The target is an anti-sigma factor antagonist from Streptomyces.

Target sequence: MPFPLPAARCIASVHTHGTGVLVRLCGEIDLATAPDVTAYLDTLSHAGSGELLIDLRQVEFMDGSGVRLLNRARARARGDGRLRLICTDPVTLRLLRHPSLHLWFEILDHLPPPTVPPRTAA

Starting binder: MDEEKLKELKEILKKLEELDLKDEDGFIELRVKEHAIGINKDNPEIMEAYNEVDAKQRELRKIFEKQQQ

Backbone model:
């Protein structure tokens, strides 16, 4: 296991995914649970050419504290990495894409294939 | 400032309680408004009001989720 085991109940799993990291969230993300998720995401490596994928498909509820932790995760994934979200719930999508929030997340509807390192010939 | 946050949270809760169950746009706008309040965990009255808003939002989210099935 290249990553520490999460203590937060809203983190279902953490895995390498190609050159990046996949974090699957679950349950309810609110003021009570968001700090543990934030602390865990803060401990993950965000350097290098990889990316952070956060899978929201098993999240049952997310309030404004959940949106804020996603923004923080994106800010910490700066450099050559990036943050992408996986989300299919229409209500959550409308929140994340709401123009007044100016969030501009890159959102996918499925887990993409793992990104492989660039070849030297490429 | 805390008094304004508490007032805003109570207004959001009232509007959520009165929300037309076909008004998903209104639901989303109220969630956006809650996000903008910038809650600080140091005030128990604000935290209680926030939790009441969240409880109602959880209920409504399930209703809107079922309407899409």
């Amino acid at each position: 296991m290249p990553f520490p085991l999460p203590a937060a109940r809203c983190i279902a799993s953490v895995h390498t995914h190609g050159t990046g990291v996949l974090v699957r969230l679950c349950g309810e993300i609110d003021l009570a649970t968001a700090p543990d998720v934030t602390a865990y995401l803060d401990t993950l490596s965000h350097a290098g050419s990889g990316e952070l994928l956060i899978d929201l498909r098993q999240v049952e509820f997310m309030d404004g504290s959940g949106v804020r932790l996603l923004n923080r995760a994106r800010a910490r994934a700066r450099g050559d990495g990036r943050l992408r979200l996986i989300c299919t719930d229409p209500v959550t999508l409308r929140l994340l894409r709401h123009p007044s929030l100016h969030l501009w997340f890159e959102i996918l509807d499925h887990l993409p294939p793992p990104t492989v390192p660039p070849r030297t010939a490429a | 400032m805390d008094e304004e946050k508490l007032k805003e949270l109570k207004e959001i809760l009232k509007k959520l309680e009165e929300l037309d169950l076909k008004d998903e746009d209104g639901f989303i706008e109220l969630r956006v408004k809650e996000h903008a309040i910038g809650i600080n965990k140091d005030n128990p009255e604000i935290m209680e009001a926030y939790n009441e808003v969240d409880a109602k939002q959880r209920e409504l989210r399930k209703i809107f989720e079922k309407q899409q099935q």

All structures here are modelled, and each effect on binding is a computational judgment of the predicted interface, not a measurement.

## Step 1: R61→F

In binder helix 3, R61 lies against target F61, forms a salt bridge with D89, and hydrogen-bonds to T92 and the E60 backbone. With phenylalanine, predicted binding is essentially unchanged, so the starting design remains the running best. The ring packs against target F61 and V91, perhaps making up for the lost polar contacts.

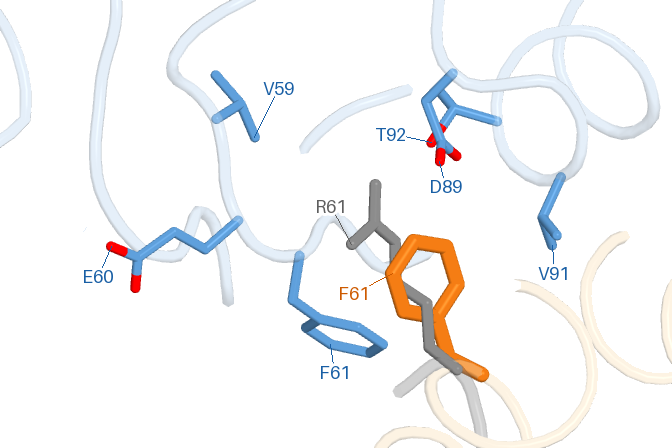
R61→F near target E60, F61, D89, V91 and T92, with the old side chain gray, the new one orange and target residues blue. Only one of the repeated predictions is pictured each time, with dashes for its possible hydrogen bonds; the discussion ignores those that don't recur across predictions.

## Step 2: Y50→D

Binder Y50, in helix 3, rests on target L31 and D63 and hydrogen-bonds to the latter. Aspartate is expected to hurt and is not kept. The variant cannot be placed reliably, but the change plausibly removes useful packing and brings negative charge toward target D63.

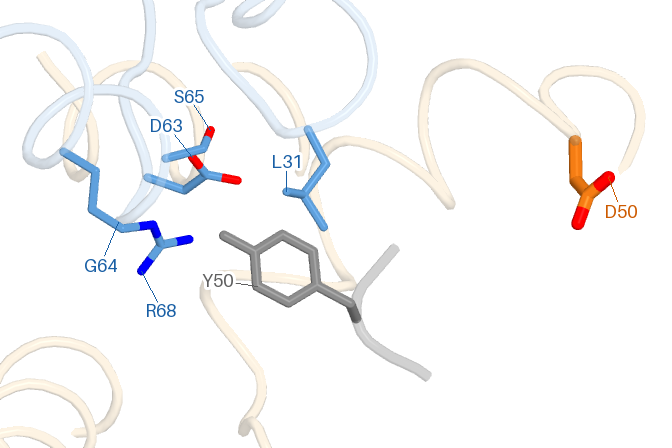
Y50→D laid onto the earlier design's pose, near target L31, D63 and R68.

## Step 3: D25→E

D25, in binder helix 2, forms a salt bridge with target R94. Predicted binding is weaker with glutamate, so D25 stays. The new pose is too uncertain to interpret. Since the charge is preserved, side-chain length or local geometry may matter.

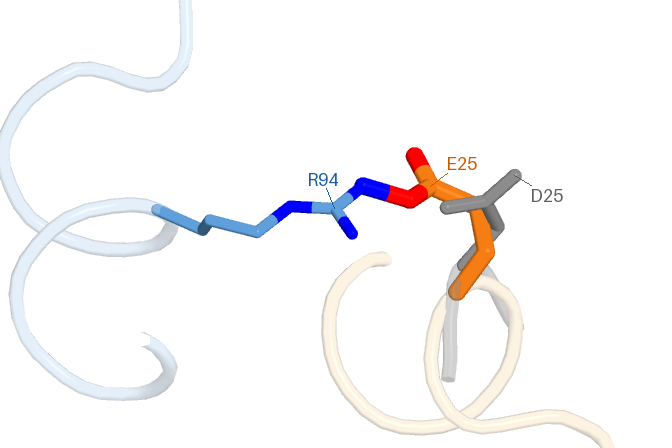
D25→E beside target R94.

## Step 4: V32→H

Binder V32, in helix 2, nestles against target H98 and L101. Histidine is expected to reduce affinity, and the change is dropped. No dependable pose emerges, though a larger, more polar ring may fit poorly where valine makes compact nonpolar contacts.

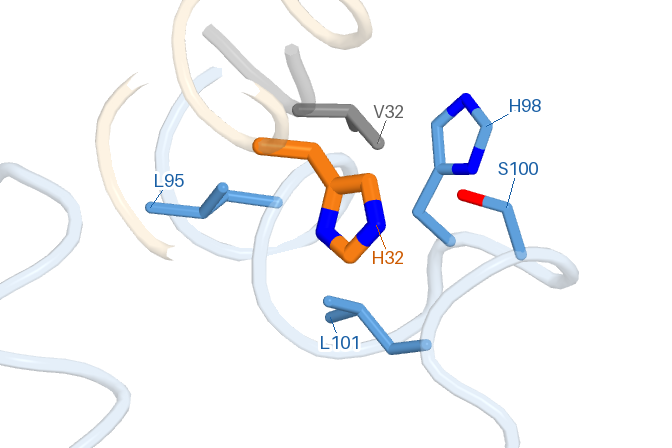
V32→H with target L95, H98, S100 and L101.

## Step 5: R61→H

Histidine replaces the helix 3 arginine that touches target E60, F61, D89 and T92. Predicted binding is much stronger, and this becomes the running best. H61 packs against target F61 and V91 and hydrogen-bonds to D89, while binder Y50 gains a hydrogen bond to the target L31 backbone. Phenylalanine gives the same packing partners and Y50 bond, so histidine's advantage may lie in a compact ring that also engages D89.

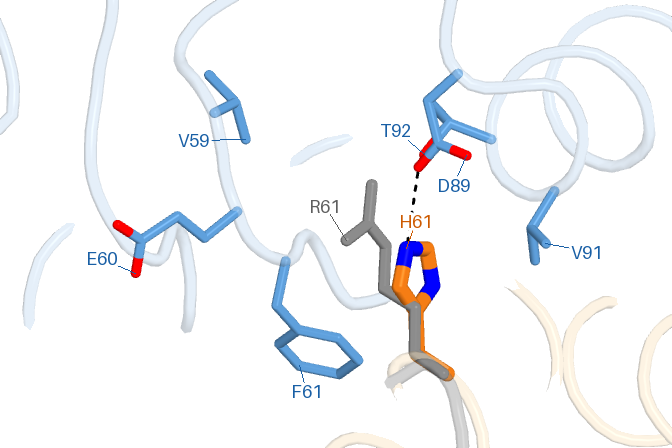
R61→H among target F61, D89, V91 and T92.

## Step 6: F64→Y

F64, in binder helix 3, only grazes target V91. With tyrosine, predicted binding is reduced, and F64 is retained. The new ring makes the same marginal contact, so the contacts do not explain the loss.

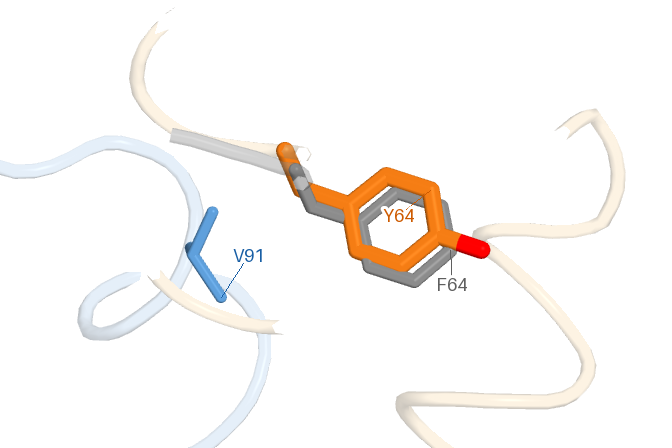
F64→Y next to target V91.

## Step 7: E65→K

Binder E65, in helix 3, holds its negative charge close to target D89. Lysine is expected to enhance affinity and joins the running best. K65 lies against D89 and forms a salt bridge, probably turning repulsion into attraction. Elsewhere, binder R31 reaches target F61, binder H61 meets target T92, and binder K41 hydrogen-bonds to the target L31 backbone.

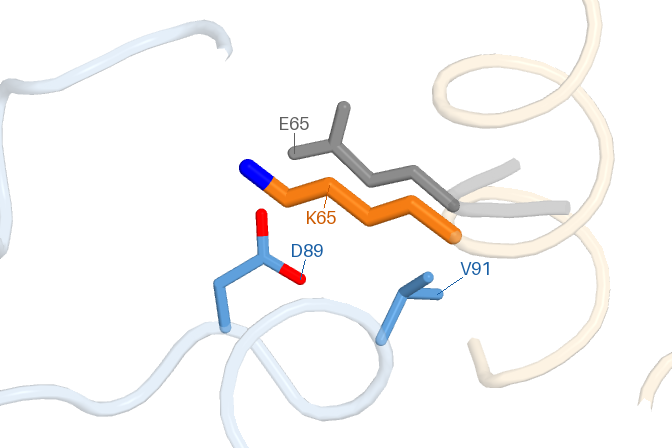
E65→K with target D89 and V91.

## Step 8: E29→F

E29, in binder helix 2, hydrogen-bonds to target H98. Phenylalanine is expected to hurt badly and is rejected. The ring finds no stable contact with the target, and binder K41 loses its backbone bond. Leaving H98 without its polar partner is a likely cause.

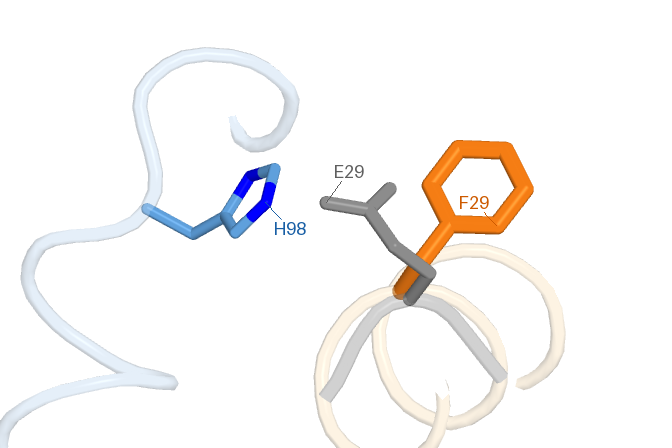
E29→F beside target H98.

## Step 9: F27→M

Binder F27, in helix 2, packs against target V91. Predicted binding is far weaker with methionine, so F27 stays. M27 only brushes V91. Despite added packing elsewhere, binder E34, K41 and H61 lose hydrogen bonds to the target, suggesting that the rigid ring helps seat the wider interface.

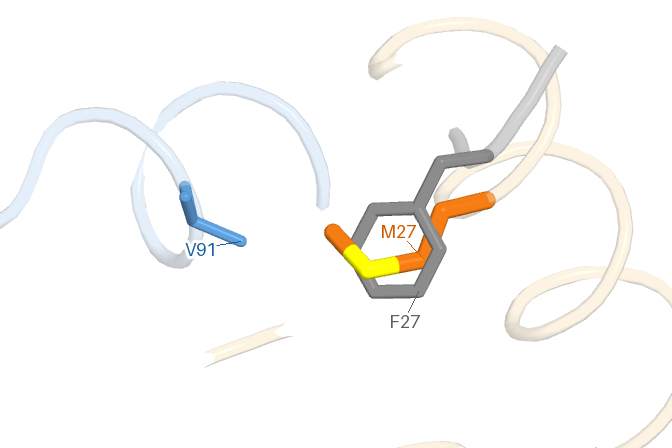
F27→M near target V91.

## Step 10: K65→L

Leucine replaces the helix 3 lysine that pairs with target D89. Predicted binding is about the same, and K65 remains. L65 packs against target D89 and P90. Packing may substitute for the salt bridge, or much of lysine's benefit may come simply from removing glutamate's repulsion.

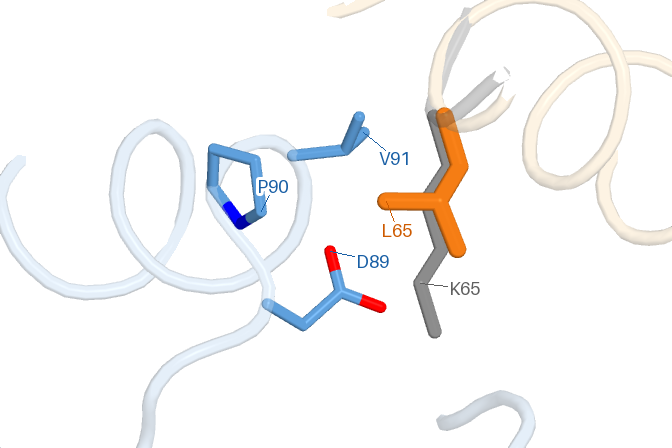
K65→L with target D89, P90 and V91.

## Step 11: E29→Y

Tyrosine replaces the helix 2 glutamate that hydrogen-bonds to target H98. Predicted binding is sharply reduced, and the change is discarded. Y29 merely skims target H98 and S100. Some contacts appear elsewhere, but the losses include binder F27's packing against target V91. As with phenylalanine, a bulky ring seems unable to replace the carboxylate's hydrogen bond.

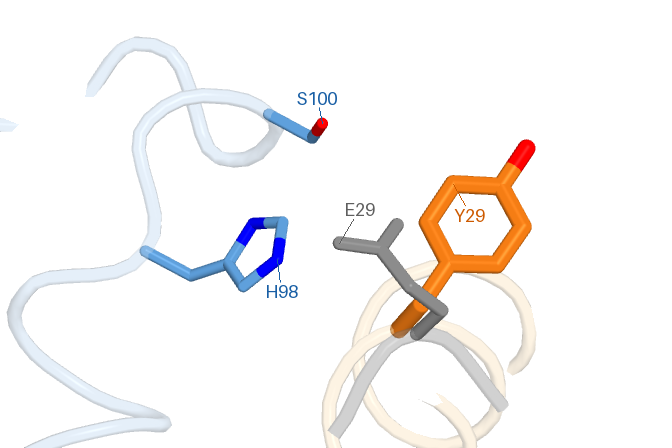
E29→Y near target H98 and S100.

## Step 12: I39→Y

I39, in a binder loop, leans on target L31. Tyrosine leaves predicted binding roughly unchanged and is not carried forward. It still covers L31, while binder K41 and Y50 lose their hydrogen bonds to the target. Those bonds may contribute little, or the larger ring may offset their loss.

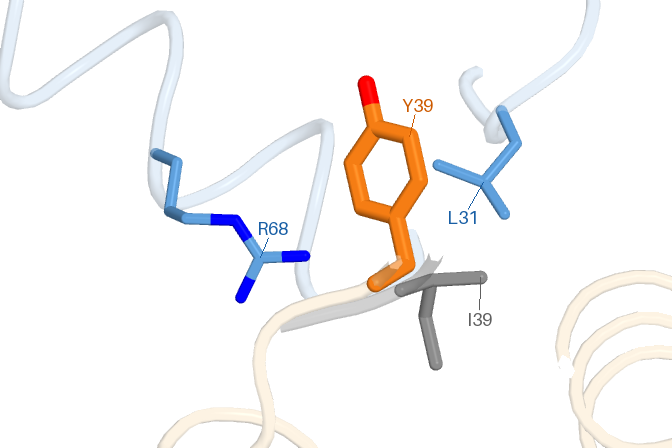
I39→Y with target L31 and R68.

## Step 13: E24→L

Binder E24, in helix 2, lies along target R94 and forms a salt bridge with it. With leucine, predicted binding is improved, giving a new running best. L24 packs against target V91 instead. Covering this nonpolar side chain may be worth more than an exposed ion pair, especially as binder D25 still pairs with R94.

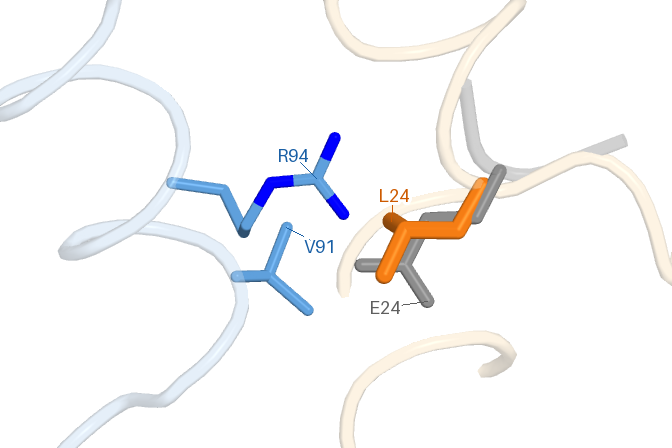
E24→L near target V91 and R94.

## Step 14: L24→V

The helix 2 leucine that touches target V91 is shortened to valine. The change is expected to make little difference, so L24 stays. V24 rests on target R94, binder I28 reaches target L95, and binder Q68 hydrogen-bonds to R94. These contacts may compensate for leaving V91.

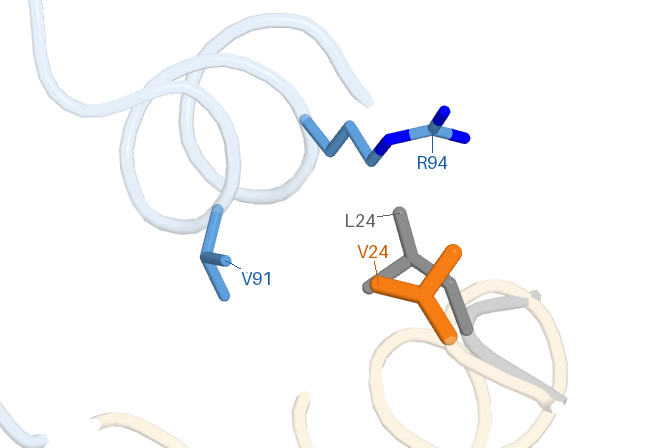
L24→V beside target V91 and R94.

## Step 15: R31→M

R31, in binder helix 2, packs against target F61 and L95 and hydrogen-bonds to the M62 backbone. Predicted binding is effectively unchanged with methionine, and R31 is kept. M31 lacks the hydrogen bond but touches target F61, D63 and L95, while binder H35 rearranges its contacts. A positive charge appears unnecessary here.

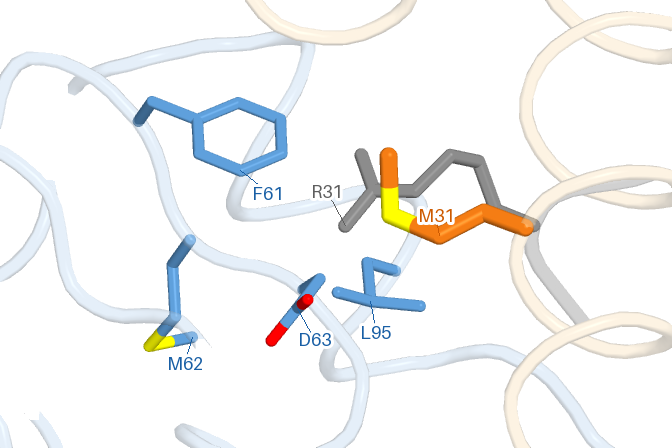
R31→M among target F61, M62, D63 and L95.

## Step 16: R31→Q

Glutamine replaces the same binder arginine, which contacts target F61, M62 and L95. It is expected neither to help nor to hurt appreciably, and the running best stands. Q31 keeps the M62 backbone bond but gives up the packing, while binder I28 and H35 gain contacts and Y50, D54 and R58 lose some. Alongside methionine, this suggests that either packing or hydrogen bonding can suffice.

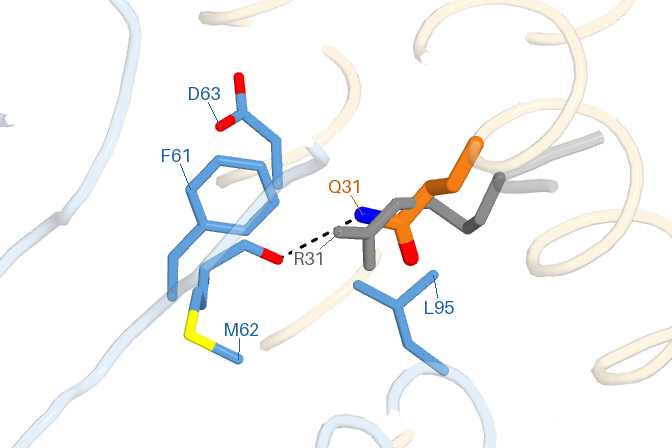
R31→Q with target F61, M62, D63 and L95.

## What the predictions favor

The best design overall carries E24→L, R61→H and E65→K. Its interface is confidently modelled, and its predicted binding is much stronger than that of the start.

Final binder: MDEEKLKELKEILKKLEELDLKDLDGFIELRVKEHAIGINKDNPEIMEAYNEVDAKQRELHKIFKKQQQ

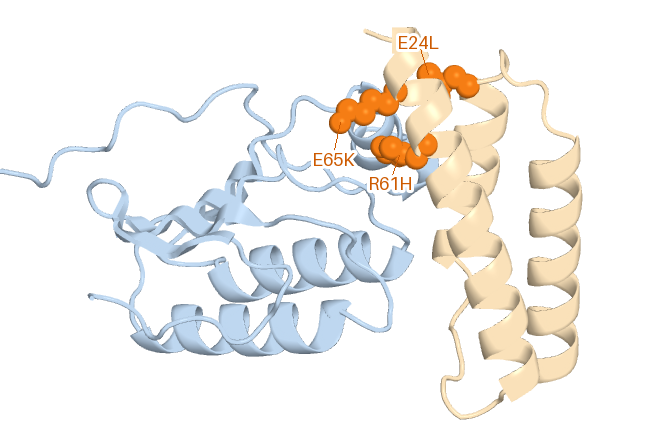
The final complex, with the target pale blue, the binder pale orange and side chains that differ from the start as orange spheres.

The predictions favor nonpolar cover around target V91 and a compatible neighbor for target D89. On the binder, that means phenylalanine at 27, leucine or valine at 24, and histidine at 61, which both packs and hydrogen-bonds. Position 65 does better with lysine or leucine than with glutamate.

They also favor keeping binder D25 opposite target R94, E29 bonded to target H98, the small V32 against target H98 and L101, and the aromatic Y50 over target L31 and D63. Binder positions 31 and 39 tolerate the alternatives tried.

The changes most worth avoiding are aromatic rings at binder position 29 and methionine at 27. Glutamate at 25, histidine at 32, aspartate at 50 and tyrosine at 64 are also expected to reduce affinity.